Side-chain swaps in a minibinder against ClpS

The target was the bacterial ATP-dependent Clp protease adapter protein ClpS: MIVAESTPRQKQSPQTAAQTQPAEAWRVVVLNDPVNRMSYVVMVLRRVFGFDEPRARQHMLQVHEQGRSIVWTGTREQAEAHLFSLHQWHLTAIIQADETS

The starting design was an 88-residue minibinder: SAEEAALERRAKKTVAVLKLLARYFAEEGMISEGDKEELLRYLDEGKYEEFLALARKLARENGKVAIHLSEIEYLIAWLLKYQAKKAQ

A model of the two together, with the target as the first chain:
Amino acid sequence: MIVAESTPRQKQSPQTAAQTQPAEAWRVVVLNDPVNRMSYVVMVLRRVFGFDEPRARQHMLQVHEQGRSIVWTGTREQAEAHLFSLHQWHLTAIIQADETS
Amino acid sequence: SAEEAALERRAKKTVAVLKLLARYFAEEGMISEGDKEELLRYLDEGKYEEFLALARKLARENGKVAIHLSEIEYLIAWLLKYQAKKAQ
């Protein structure tokens, strides 16, 4: 399931930002689901993001224990590409605007 | 019903995940192309017990396959229950 979440659009001058949207502030978030289990999630994260095993396992544990994990942050275009790849592996994932603080 | 449709979607997703695992195993050289094709054929034919038996054999032969065996067993157990219920 694809869910894109965009947080507030600011009215800014072009000199401050090229656009009203942050260029590198989109998260890719993997969500828990009943089919995708621990070892499969680790394998997919390693293949899609190039994580080593400890990092992929940390994300998998977050998904299992907390229901979600942020696996990547960057441009919207790259986040959409990653989302497509995760969906090809049948993971449940979304993208959303990064709310840094 | 919405519940029946959700179970069918889960079954299709579960089969797709098992197919991707089989392809991943072959792509990484963990199993032969022949074993991959046999695994995929079992899934296409709904022969989930045969799939599991072959997966167990392959896991005994390669520890990297074995890492995924418990997850495969979980997925197959669900498919067998779904298949049995649908046949009633």

The site on ClpS combined a loop from Asp33 to Arg37, a helix bearing Ser39, Tyr40, Met43 and Arg47, and a stretch around Trp89 and His90. The binder faced it with helices 1 and 4. Every structure and outcome here came from computation rather than measurement.

The first mutant paired L21H with E71A and greatly underperformed the starting design in silico. Binder Leu21, on helix 1, had rested against target Tyr40, while Glu71, on helix 4, had hydrogen-bonded to the target backbone at Arg37, Ser39 and Tyr40. The mutant could not be placed reliably, and either loss could have been responsible.

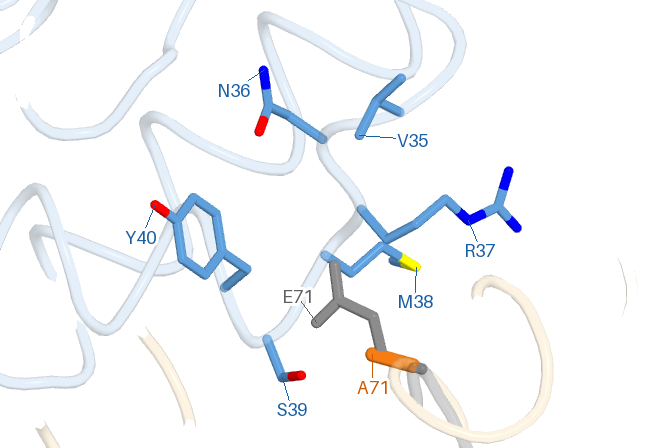
E71A is laid onto the earlier pose beside target Arg37, Ser39 and Tyr40, with the old side chain gray, the new one orange and target residues blue. In every panel, a dashed line is a polar contact in that particular model; a bond that most other predictions lack is treated as absent in the text.

With Y24M, the modelled interface deteriorated. The binder's tyrosine on helix 1 had lain against target Met43 and Arg47, whereas methionine only grazed them. A slender, flexible chain probably covered this patch less well than a broad ring.

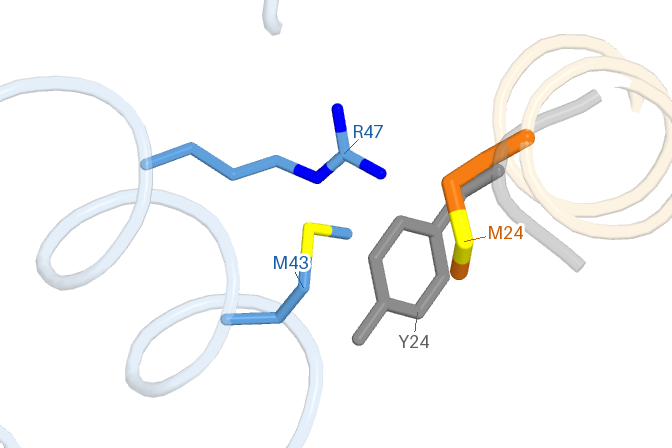
Y24M is shown with target Met43 and Arg47.

Y24E with K64E outperformed the starting design in silico and became the running best. Binder Glu24 still touched target Met43 and Arg47, reached Trp89 and formed a salt bridge with Arg47. Binder Leu21 and His68 also gained contact with Met43. Position 64, on helix 4, had no lasting target contact before or after, so the new charge pair was a plausible explanation, although neither swap was tested alone.

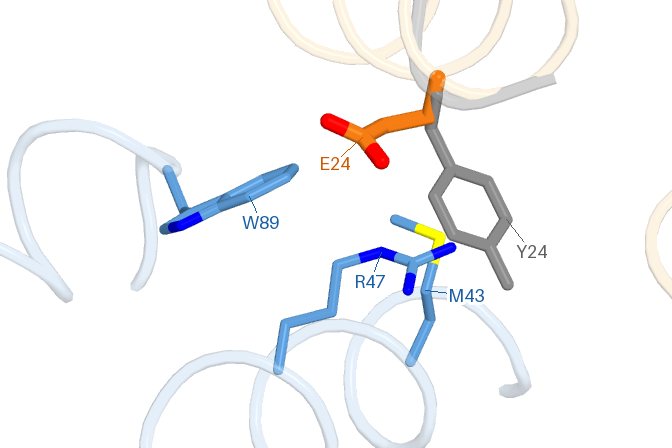
Y24E is shown with target Met43, Arg47 and Trp89.

T14I and A16G, both on helix 1, left the modelled interface essentially unchanged and were not kept. Isoleucine settled against target Val35, which threonine had only brushed, while glycine gave up most of alanine's contact with target His90. A small gain and a small loss may have cancelled.

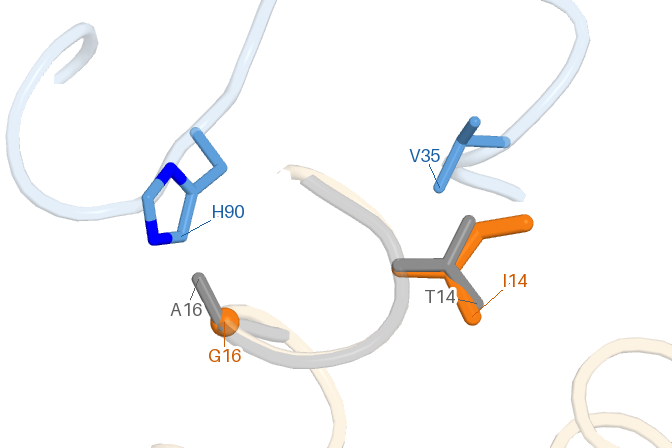
T14I and A16G appear beside target Val35 and His90, with the old binder laid onto the new pose.

L20N was predicted to stabilize the complex and was carried forward. Leucine on helix 1 had leaned on target Trp89. Asparagine kept that contact and added packing and a hydrogen bond with target Tyr40. Binder Glu71 meanwhile traded its packing against Tyr40 for Ser39 and gained a bond to the backbone of target Met38. An amide seemed to suit this spot, where aromatic side chains also offer polar groups.

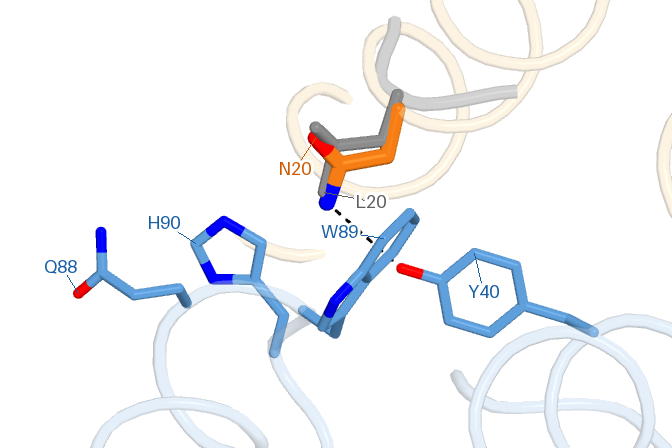
L20N is shown among target Tyr40, Gln88, Trp89 and His90.

E24K was predicted to destabilize the complex severely. The binder's glutamate had paired with target Arg47, and with lysine no dependable pose emerged. Repulsion between two positive side chains was the likely cause.

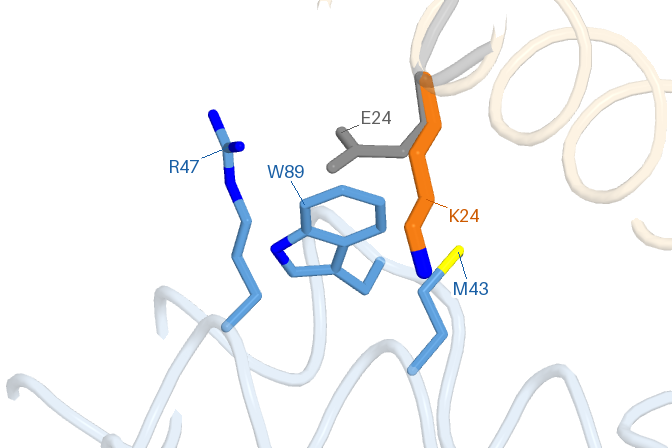
E24K is laid onto the earlier pose near target Met43, Arg47 and Trp89.

When K13S was combined with E71F, the modelled interface deteriorated sharply. Binder Lys13, on helix 1, had formed a salt bridge with target Asp33, lain along Val35 and His90, and hydrogen-bonded to Thr92 and the His90 backbone. Serine managed only a bond to His90. Binder Phe71 touched target Asn36, Arg37 and Tyr40 but could not replace glutamate's hydrogen bonds. Both polar networks were disrupted together, so their shares of the damage were unclear.

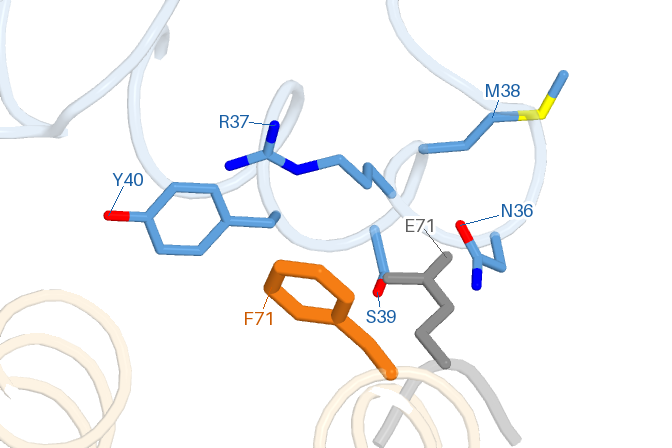
E71F is shown against the target stretch from Asn36 to Tyr40.

The mutant carrying K13E and N20T underperformed heavily in silico. It yielded no trustworthy pose, leaving only the old contacts to reason from. Glutamate would have put a negative charge near target Asp33, and the shorter, branched threonine might have failed to reach target Tyr40 as asparagine had.

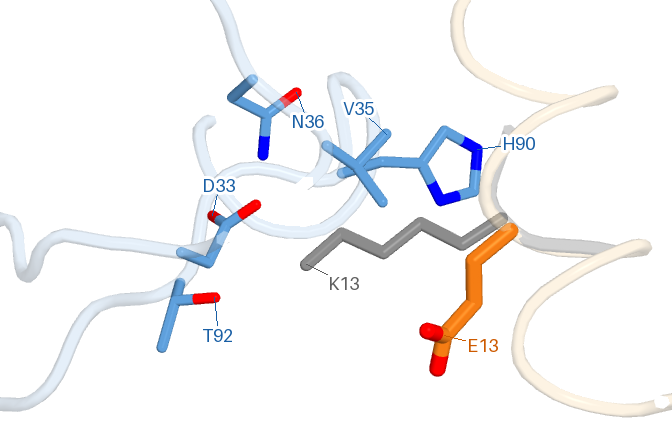
K13E is laid onto the earlier pose near target Asp33, Val35, His90 and Thr92.

With E24Y and H68F, the modelled interface improved, giving a new running best. The restored binder Tyr24 lay against target Met43 and Arg47 without the salt bridge. On helix 4, phenylalanine retained histidine's packing against target Ser39 and Met43 but lost the hydrogen bond to Ser39. The contacts alone did not explain the gain. A more hydrophobic ring beside Met43 may have helped, but the swaps were not separated.

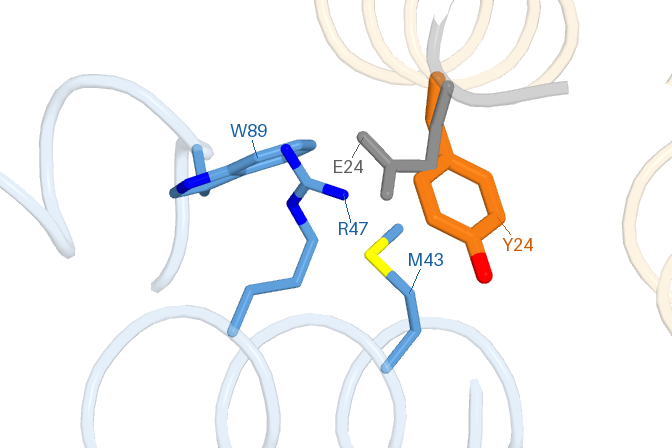
E24Y is shown with target Met43, Arg47 and Trp89.

F68D together with L75Y was predicted to destabilize the complex greatly. Binder Asp68 hydrogen-bonded to target Ser39 but no longer covered Met43. Tyr75, also on helix 4, kept leucine's contacts with target Val35 and Arg37 and added bonds to their backbone, while binder Val17 lost touch with Val35. The added hydrogen bonds apparently did not make up for the lost nonpolar packing.

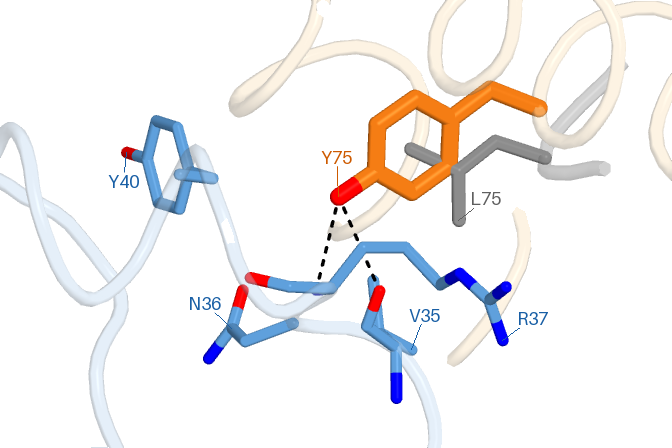
L75Y is shown beside target Val35, Asn36, Arg37 and Tyr40.

Y24H plus L75F underperformed the running best in silico. Histidine stayed against target Met43 but met Arg47 through a hydrogen bond instead of packing. Phenylalanine touched target Val35 and Arg37 as leucine had, and binder Val17 again lost Val35. Since this happened with both aromatic residues at position 75, a ring there may have crowded the target loop.

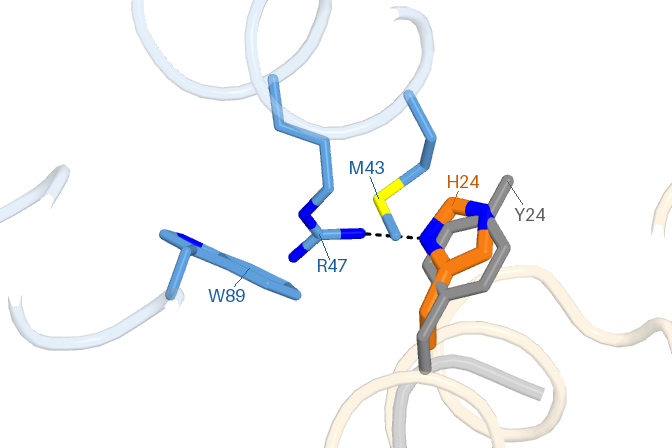
Y24H is shown with target Met43, Arg47 and Trp89.

The modelled interface deteriorated with A16T. Both alanine and threonine rested on target His90, so the contacts offered no clear reason. Threonine's branched side chain may have fitted less comfortably, and it generally favors helices less than alanine does.

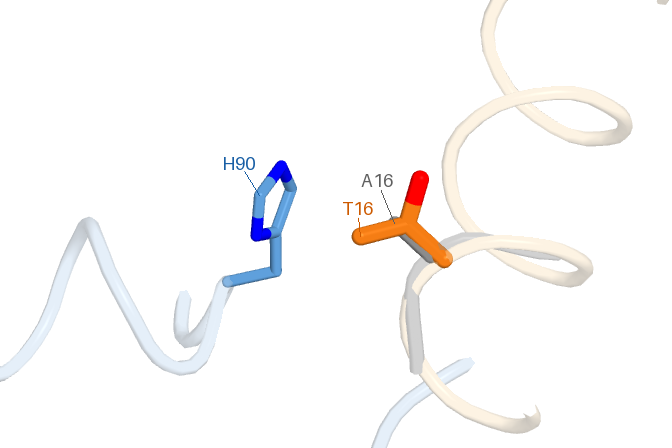
A16T is shown next to target His90.

N20D underperformed by a wide margin in silico. In the running best, binder Asn20 touched target Tyr40 and Trp89 and hydrogen-bonded to Tyr40 and the Gln88 backbone. Aspartate bonded to Tyr40 and His90 and still touched Trp89, but lost the Gln88 bond and the packing against Tyr40. A carboxylate cannot donate a hydrogen bond to a backbone carbonyl, and partly burying its charge was probably costly.

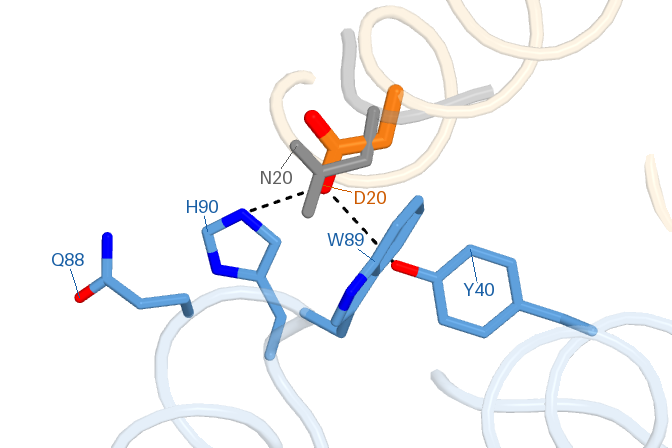
N20D is shown among target Tyr40, Gln88, Trp89 and His90.

The pairing of V17N and E28K, both on helix 1, was predicted to destabilize the complex strongly. Asparagine preserved valine's contacts with target Val35 and Tyr40 and added a hydrogen bond to Asn36. Lysine replaced a salt bridge to target Arg47 with a nearby like charge. Repulsion, burial of a polar group, or both could have accounted for the result.

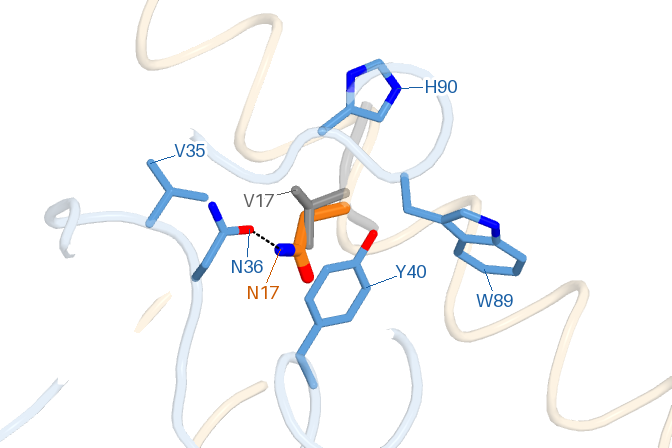
V17N is shown with target Val35, Asn36 and Tyr40.

With R10L and K13L, the modelled interface deteriorated markedly. Binder Arg10, on helix 1, had lain across target Pro34 and Val35, which leucine scarcely reached. Leu13 kept lysine's packing against target Val35 and His90 but none of its polar links, and binder Glu71 lost its bonds to the target backbone at Met38 and Tyr40. Nonpolar contact alone appeared insufficient at this end of the site.

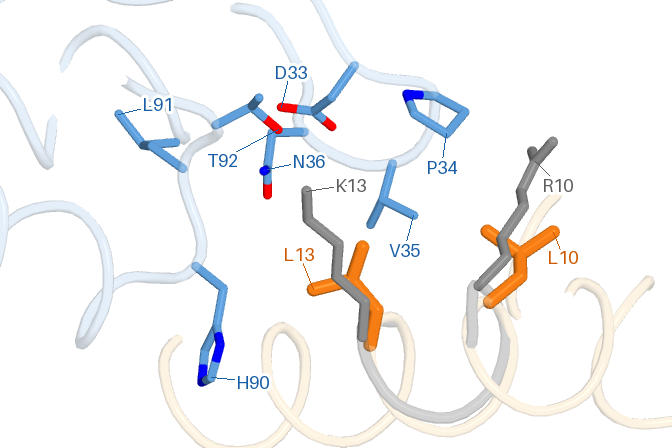
R10L and K13L are shown with target Asp33, Pro34, Val35, His90 and Thr92.

N20Q performed about level with the running best in silico and was not adopted. Glutamine kept the bond to the target's Gln88 backbone and the contact with Trp89 while letting go of Tyr40. Set beside the aspartate result, this suggested that a neutral amide mattered more than the Tyr40 bond itself.

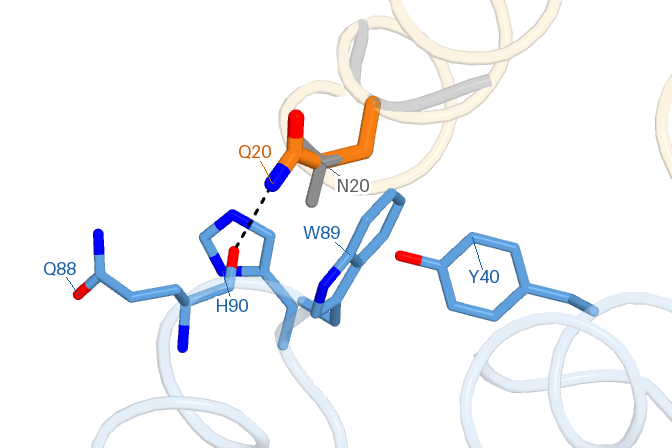
N20Q is shown among target Tyr40, Gln88, Trp89 and His90.

The best design overall carried L20N, K64E and H68F, with position 24 back at tyrosine. It far outperformed the start in silico and had a confidently predicted interface.

Its sequence was: SAEEAALERRAKKTVAVLKNLARYFAEEGMISEGDKEELLRYLDEGKYEEFLALARKLARENGEVAIFLSEIEYLIAWLLKYQAKKAQ

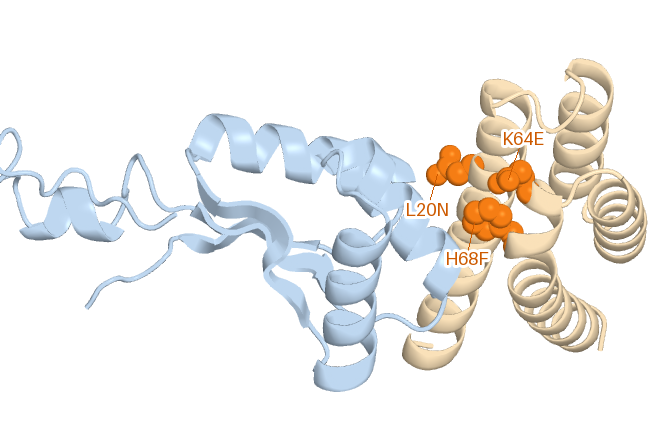
The whole final complex is shown with the target pale blue, the binder pale orange and the side chains that differ from the start as orange spheres.

Against ClpS, the predictions favored a binder with polar anchors surrounded by close packing. The anchors were binder Lys13, reaching target Asp33, His90 and Thr92, and binder Glu71, holding the target backbone from Met38 to Tyr40, although both were only ever swapped alongside another residue. Binder position 20 did best with a neutral amide near target Gln88 and Trp89. Around target Met43 and Arg47, the better designs had tyrosine or glutamate at 24 and glutamates at 27 and 28, and the best had phenylalanine at 68. Binder Arg10, Ala16, Val17, Leu21, Tyr74 and Leu75 completed the packing.

The predictions disfavored lysine or methionine at binder position 24, aspartate at 20 and threonine at 16. Paired swaps also argued, less directly, against a positive charge at 28, aspartate at 68 and aromatic rings at 75. Extra hydrogen bonds did not rescue mutants that gave up packing or brought like charges together.